Substitutions in a minibinder against a Nitrospira cupin domain

The target was a cupin type-2 domain-containing protein from Nitrospira.

Target sequence: MRDSVATFTEASPMAVFDVGAQLESVRLQDPAQAEKDRTVILLKTESLRLIFRSFSEGASLPTHKAPGPITVQVLDGQIEFTAGTRTTPVRKGEVLALESGVPHSVKALSDSAILITVAVRPESS

Starting minibinder sequence: SRKKKVVEEIVEFLKEFKDELGKDYKDLVKSHKKLEDQELTAKIAKKLLKKTKKAFRKISKKAAEDFEDFFLIQINKINGNLTIMLLI

Structure prediction before any mutation:
């Protein structure tokens, strides 16, 4: 049986994701044996993606661009978000939104966790 | 190693579609096995994903989507940064 990524179907057009459980899973890990930098693909459709990401303090996502606008919701801890020449901290309870195509990077200022939402514009080929 | 196991899983996925992939099969297996011996970068992962999706697209849109999802899951076992960069 292959692992799969959640998507919408005609029979299941709604999905609920327990990001609190994802956060608790990271917090309960044995630090000596835990991978604090975890990425979980919650949802991937043609137009919408949801990604949970946790960080150890000092870990980062290198500069990249998204194919559509994104949000970054800080679920726990604090990150530093850089877009173009602007750098700003984003803390638990805050949500950052960024327009499509803007190069950006993330640095964890503490052990932290974020929810990334990507609004993907379908491309015909 | 973790990367070697990931490559083995991907090759098993390709093998399930050997007949449907036809002449593309051997080249795709070779391309994925090269990952065992090189640093896996976002550029390499994106190129390999695109090439493989193109071959599966000849079978069907769903086959290409199924491979992409499987590939992302496997890459995620190696490096979650790569997973994010492939998704966005």
């Amino acid at each position: 049986m292959r692992d799969s990524v959640a998507t919408f179907t005609e029979a299941s057009p709604m999905a609920v994701f327990d990001v609190g459980a994802q956060l608790e899973s990271v917090r309960l890990q044995d630090p000596a044996q835990a991978e604090k930098d975890r990425t979980v693909i919650l949802l991937k459709t043609e137009s919408l993606r949801l990604i949970f990401r946790s960080f150890s303090e000092g870990a980062s996502l290198p500069t990249h661009k998204a194919p559509g606008p994104i949000t970054v919701q800080v679920l726990d801890g604090q990150i530093e978000f850089t877009a173009g020449t602007r750098t700003t901290p984003v803390r638990k309870g805050e949500v950052l939104a960024l327009e499509s195509g803007v190069p950006h990077s993330v640095k964890a200022l503490s052990d932290s966790a974020i929810l990334i939402t990507v609004a993907v514009r379908p491309e015909s080929s | 190693s973790r990367k070697k196991k990931v490559v083995e899983e991907i090759v098993e996925f390709l093998k399930e579609f050997k007949d449907e992939l036809g002449k593309d099969y051997k080249d795709l297996v070779k391309s994925h096995k090269k990952l065992e011996d090189q640093e896996l970068t976002a550029k390499i992962a994106k190129k390999l994903l695109k090439k493989t999706k193109k071959a599966f697209r000849k079978i069907s849109k769903k086959a290409a989507e199924d491979f992409e999802d499987f590939f992302l899951i496997q890459i995620n076992k190696i490096n979650g940064n790569l997973t994010i960069m492939l998704l966005i």

All structures and effects on binding described here were computed predictions, and none was measured.

Trial 1 made D69N in helix 4 of the binder, and predicted affinity stayed about the same. D69 had rested against target V5 and formed a salt bridge with target K44. Asparagine kept the V5 contact and hydrogen-bonded to K44, which suggested that a neutral polar partner was enough here. The starting sequence remained the working design.

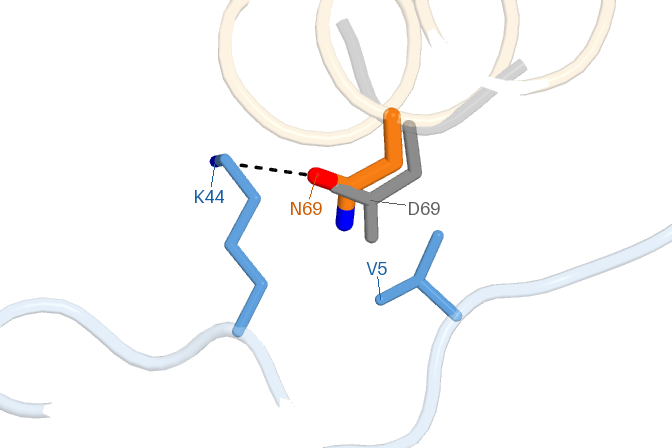
D69N beside target V5 and K44, with the old side chain in gray, the new one in orange and target residues in blue. Dashes in these pictures mark polar contacts in a single prediction; the text goes by what most predictions agree on, which may be fewer bonds.

In trial 2, the neighbouring substitution E68D left the modelled interface about as good as before. The glutamate had both lain against target K44 and paired with its charge. The shorter aspartate kept only the salt bridge, so the extra packing appeared to count for little. E68 was retained.

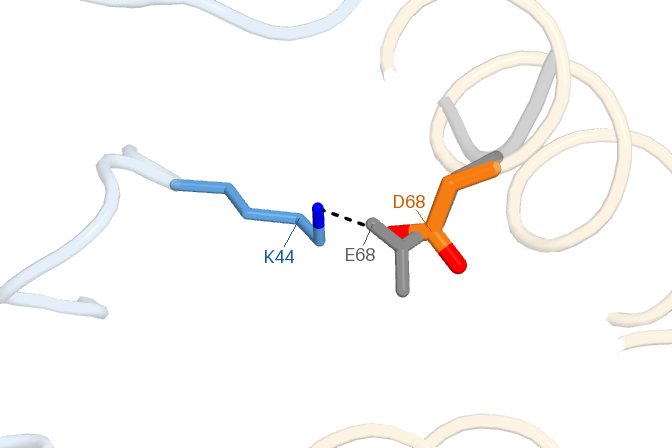
E68D with target K44.

Trial 3 introduced N76R, further along helix 4, and predicted affinity fell. The asparagine had hydrogen-bonded to the backbone of target T39, whereas arginine only grazed that residue. Binder T83 also lost its contact with T39, and binder N81 its hydrogen bond to the backbone of target S60. Gains elsewhere, including a backbone hydrogen bond between binder I88 and target A66, did not compensate. The short amide probably met the target backbone at a distance that did not suit arginine, and N76 stayed.

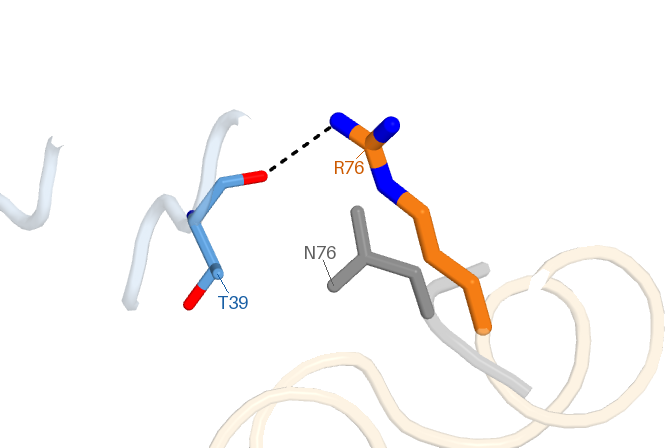
N76R with target T39.

Trial 4 tested L72Y in helix 4, giving a design expected to be a weaker binder. Leucine and tyrosine both lay against target K44, so the contacts did not explain the difference. The bulkier, more rigid ring may have fitted less comfortably. The substitution was dropped.

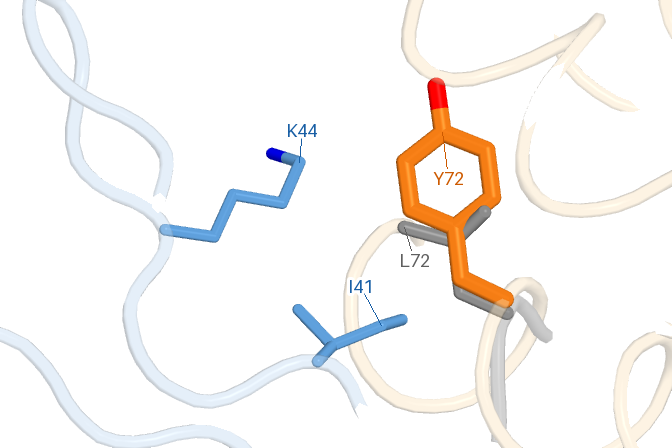
L72Y with target I41 and K44.

With K61M in trial 5, predicted affinity hardly moved. K61, in helix 4, had formed a salt bridge with target E46, while the uncharged methionine found no lasting partner on the target. That ion pair seemed dispensable, as is common for charges that water can solvate instead. The working design was unchanged.

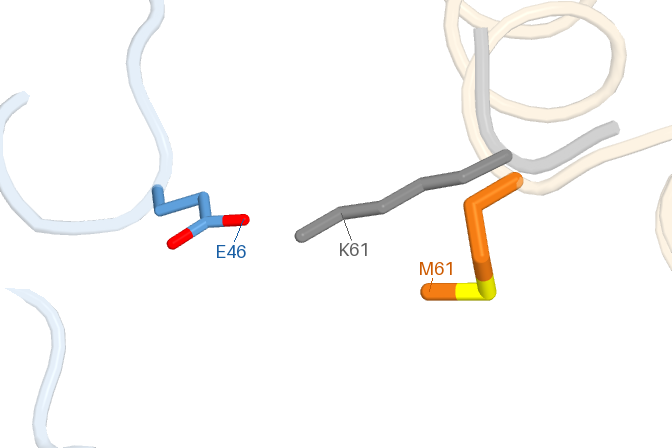
K61M with target E46.

Trial 6 placed I88T at the binder's C terminus, and predicted affinity rose. Isoleucine had simply packed against target H64, A66 and V118. Threonine stayed against V118, reached target I116 and hydrogen-bonded to H64, while its backbone formed hydrogen bonds with target H104 and the backbone of A66. Binder L87 also gained packing against target R49. Threonine is branched like isoleucine but is smaller and carries a hydroxyl, which probably suited a site where histidines sit beside hydrophobic residues. I88T was carried into the working design.

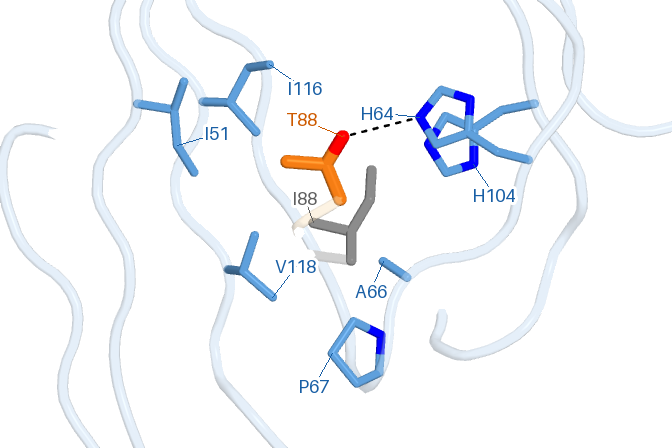
I88T among target I51, H64, A66, H104, I116 and V118.

Trial 7 added I84K in helix 5, and predicted affinity was far lower than that of the new working design. I84 had nestled among target T39, I51, R53, L61 and I116. Lysine kept L61 and I116 and made a hydrogen bond to target H64, but gave up the rest. The likely cost was the loss of a snug hydrophobic fit, together with placing a positive charge in a largely nonpolar pocket near R53. I84 was kept.

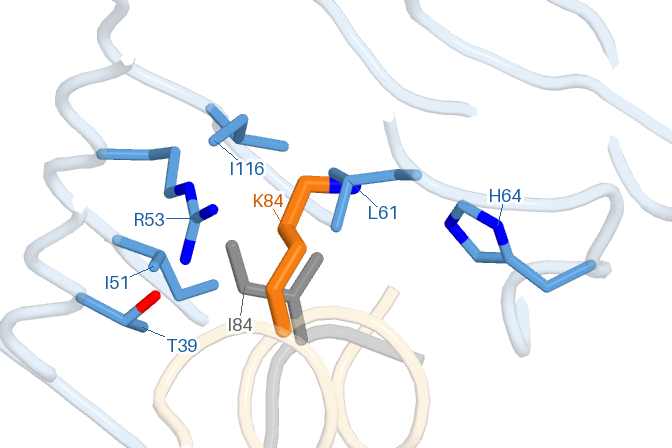
I84K among target T39, I51, R53, L61, H64 and I116.

Trial 8 repeated D69N, now alongside T88, and the modelled interface neither improved nor deteriorated appreciably. As before, the contact with target V5 survived and the salt bridge to target K44 became a hydrogen bond. The charge at this position again seemed optional, and the working design kept its aspartate.

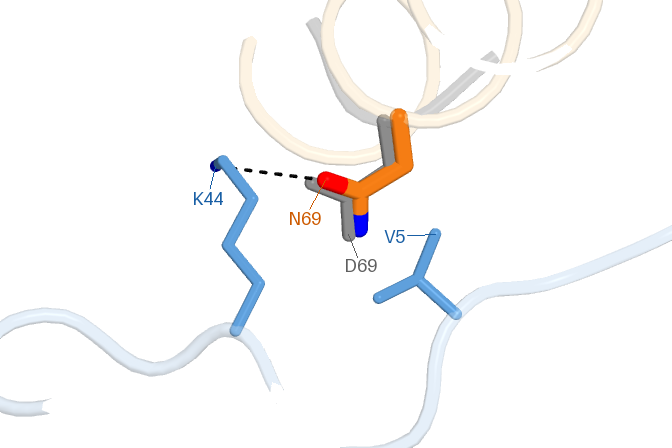
D69N with target V5 and K44.

In trial 9, I59V in helix 3 made no real difference to predicted affinity. Neither residue was in sustained contact with the target, and the binder apparently tolerated a side chain shorter by one carbon. The substitution was not adopted.

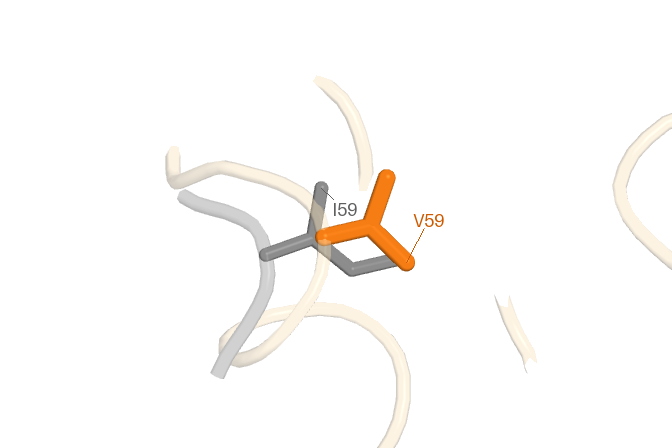
I59V, with no target residue close enough to be drawn.

Trial 10 reversed a charge in helix 4 with E65K, and predicted affinity held level. E65 had sat near target E46, a potentially repulsive pairing. Lysine removed that pairing but formed no stable salt bridge in its place, which suggested that the repulsion had been mild. E65 stayed.

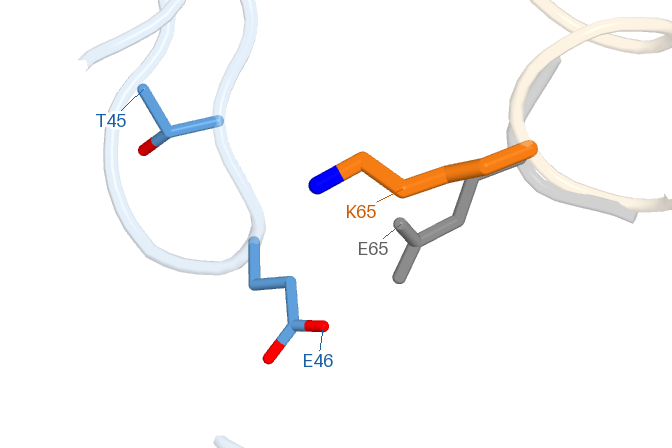
E65K with target T45 and E46.

Trial 11 made R57K in helix 3, and the result was expected to bind about as well as the working design. Arginine had formed a salt bridge with target E123, in a loop near the end of the target chain. Lysine carried the same charge but did not hold the contact, so this ion pair also appeared to contribute little. R57 was retained.

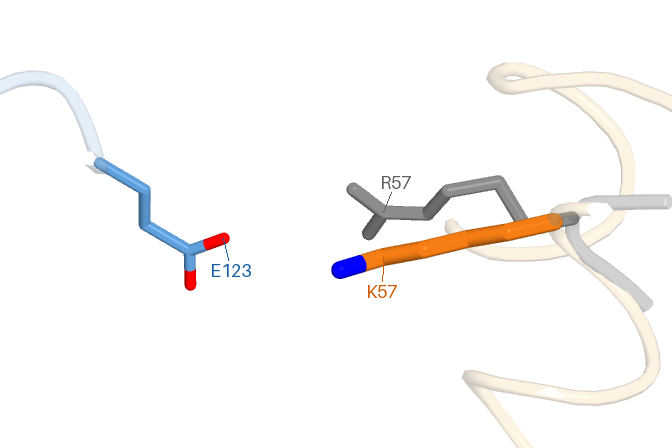
R57K with target E123.

Trial 12 put L87F into helix 5, and the modelled interface deteriorated. Leucine had packed against target I41, K44, R49 and I51, with a hydrogen bond from its backbone to R49. Phenylalanine preserved all of these and added target L50, while binder N81 picked up target P62. However, the backbone of binder G80 lost its hydrogen bond to target T39, and that of binder T88 lost its bonds to target A66 and H104. The larger ring may have shifted the short helix enough to loosen both of its ends. The working design kept L87.

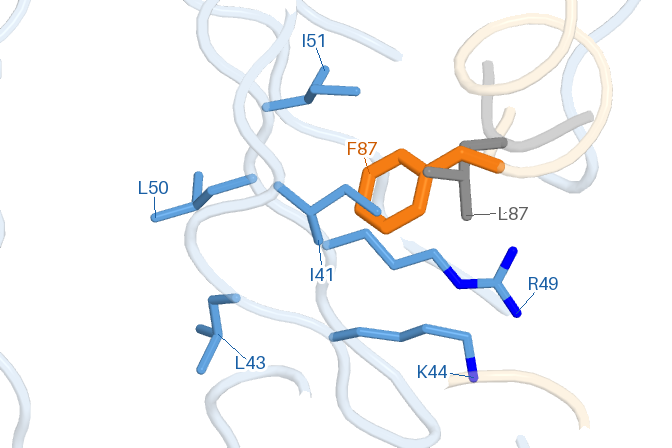
L87F among target I41, L43, K44, R49, L50 and I51.

After E16D in trial 13, predicted affinity was essentially unchanged. This helix 1 position formed a salt bridge with target R2 whichever acid it held, perhaps because the long arginine could adjust to a shorter partner. The substitution was not carried forward.

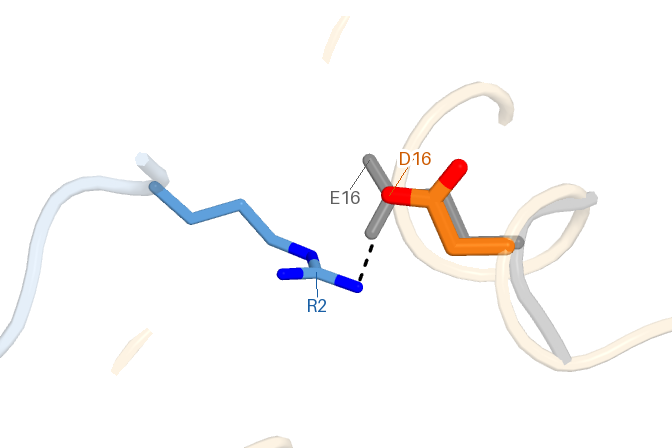
E16D with target R2.

Trial 14 tried V7I, also in helix 1, with little effect on predicted affinity. The position had no persistent contact with the target before or after, so the added carbon offered the interface nothing directly. V7 remained.

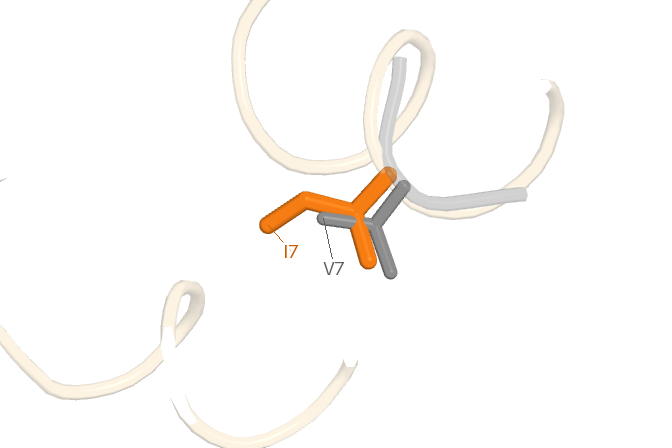
V7I, with no target residue near enough to be shown.

Trial 15 introduced G80P in the loop between helices 4 and 5, giving a design expected to be a stronger binder. Glycine had offered only a hydrogen bond from its backbone to target T39. Proline kept that bond, added another from its backbone to target R53, and laid its ring against target D37 and R38. Proline also restricts backbone motion, so it may have helped hold the entry to helix 5 in its bound shape. The working design became I88T/G80P.

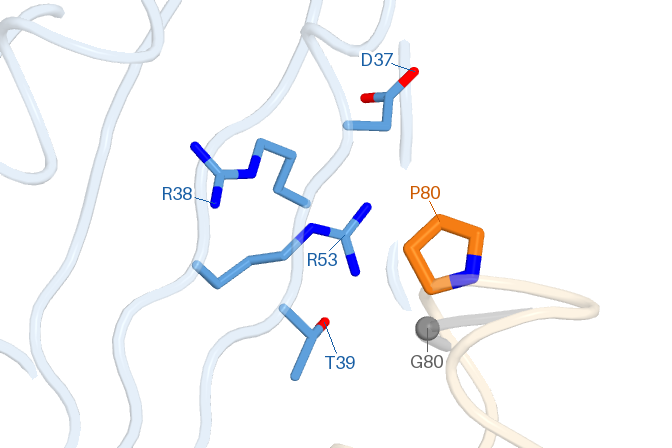
G80P with target D37, R38, T39 and R53.

In trial 16, D69W lowered predicted affinity. Tryptophan gave up the salt bridge to target K44 and spread across target S4, V5, A6, I41 and K44. At the same time, target R2 lost its packing against binder F13 and F70 and its salt bridge with binder E16. Since neutral asparagine had been tolerated here, the missing charge was an unlikely sole cause. More plausibly, the bulky ring displaced the target's N-terminal segment from the binder. The substitution was discarded.

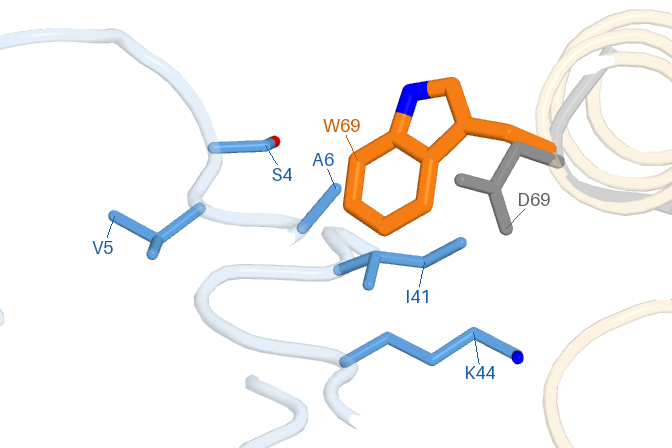
D69W among target S4, V5, A6, I41 and K44.

Trial 17 made M85Q in helix 5, and predicted affinity fell. Glutamine lay against target P62 and H64 just as methionine had, so its own contacts did not account for the result. Nearby, binder P80 lost its hydrogen bond to target R53, and binder I84 and T88 both came away from target I51. New packing of binder L72 against target I41, and of binder P80 and T83 against target T39, did not offset this. A polar amide may have seated the helix less well than the nonpolar methionine, which was kept.

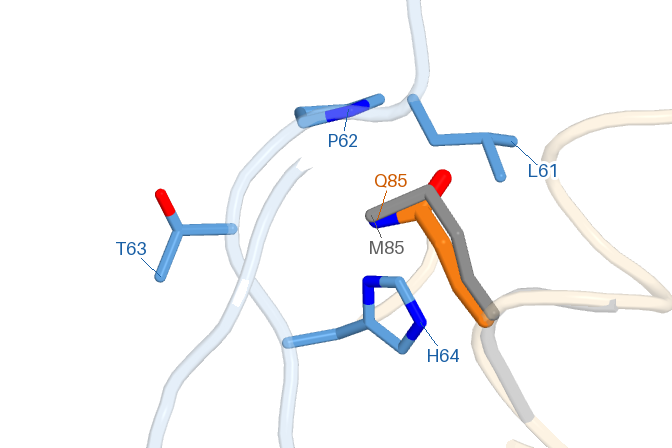
M85Q with target L61, P62, T63 and H64.

Trial 18 tested I84R, and the modelled interface deteriorated sharply. Like lysine, arginine held on to target L61 and I116 and hydrogen-bonded to target H64, but no longer packed against target T39, I51 and R53. Its positive charge also lay close to that of R53. Hydrogen bonds were lost from binder P80 to R53, from binder N81 to the backbone of target S60, and from binder T88 to H64. Both substitutions at this position pointed to a pocket poorly suited to long, positively charged side chains. I84 stayed.

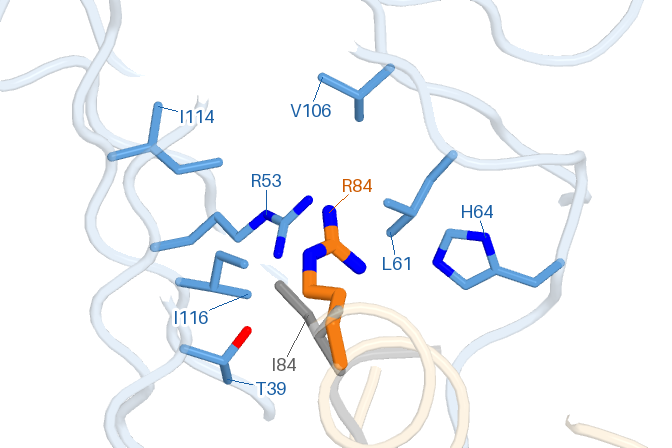
I84R among target T39, R53, L61, H64, V106, I114 and I116.

The best design overall was G80P/I88T. Its predicted affinity was far higher than that of the starting design, and its interface was modelled with confidence. Each substitution had improved the prediction in its own trial, although the backbone hydrogen bond between binder T88 and target A66 was no longer present in the finished model.

Final minibinder sequence: SRKKKVVEEIVEFLKEFKDELGKDYKDLVKSHKKLEDQELTAKIAKKLLKKTKKAFRKISKKAAEDFEDFFLIQINKINPNLTIMLLT

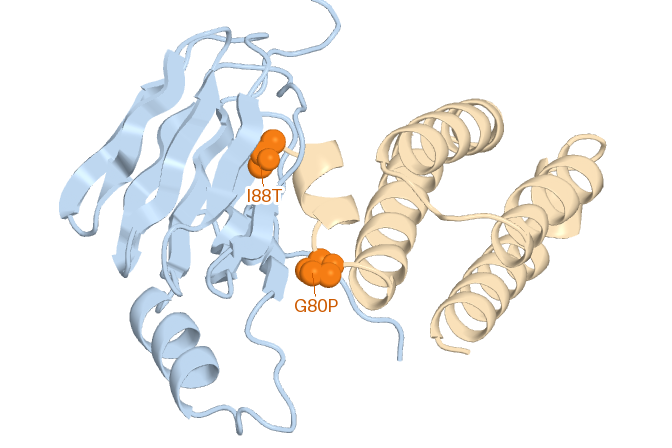
The whole final complex, with the target in pale blue, the binder in pale orange and the G80P and I88T side chains as orange spheres.

Taken together, the predictions favored a binder that seated helix 5 and its flanking residues closely against the target's strands and the loop around target H64. Binder position 84 was the most sensitive of those tested, and it favored a branched hydrophobic residue, isoleucine, against target I51, L61 and I116. On the same helix, leucine was preferred to phenylalanine at 87, and methionine to glutamine at 85. At its ends, the models favored proline at 80, against target D37 and R38, and a small hydrogen-bonding threonine at 88, beside target H64 and H104. In helix 4 they favored asparagine at 76 for the backbone of target T39, leucine at 72, and a small acid or amide at 69 facing target K44.

The predictions argued most strongly against a long, positively charged side chain at binder position 84. They also disfavored arginine at 76 and the aromatic residues tried at 69, 72 and 87, even where the ring touched more of the target. The substitutions tried at the binder's charged positions 16, 57, 61, 65 and 68, and at positions 7 and 59 off the interface, left predicted affinity about where it was. For this target, the models favored well-fitted side chains and an intact set of backbone hydrogen bonds over added bulk or adjusted salt bridges.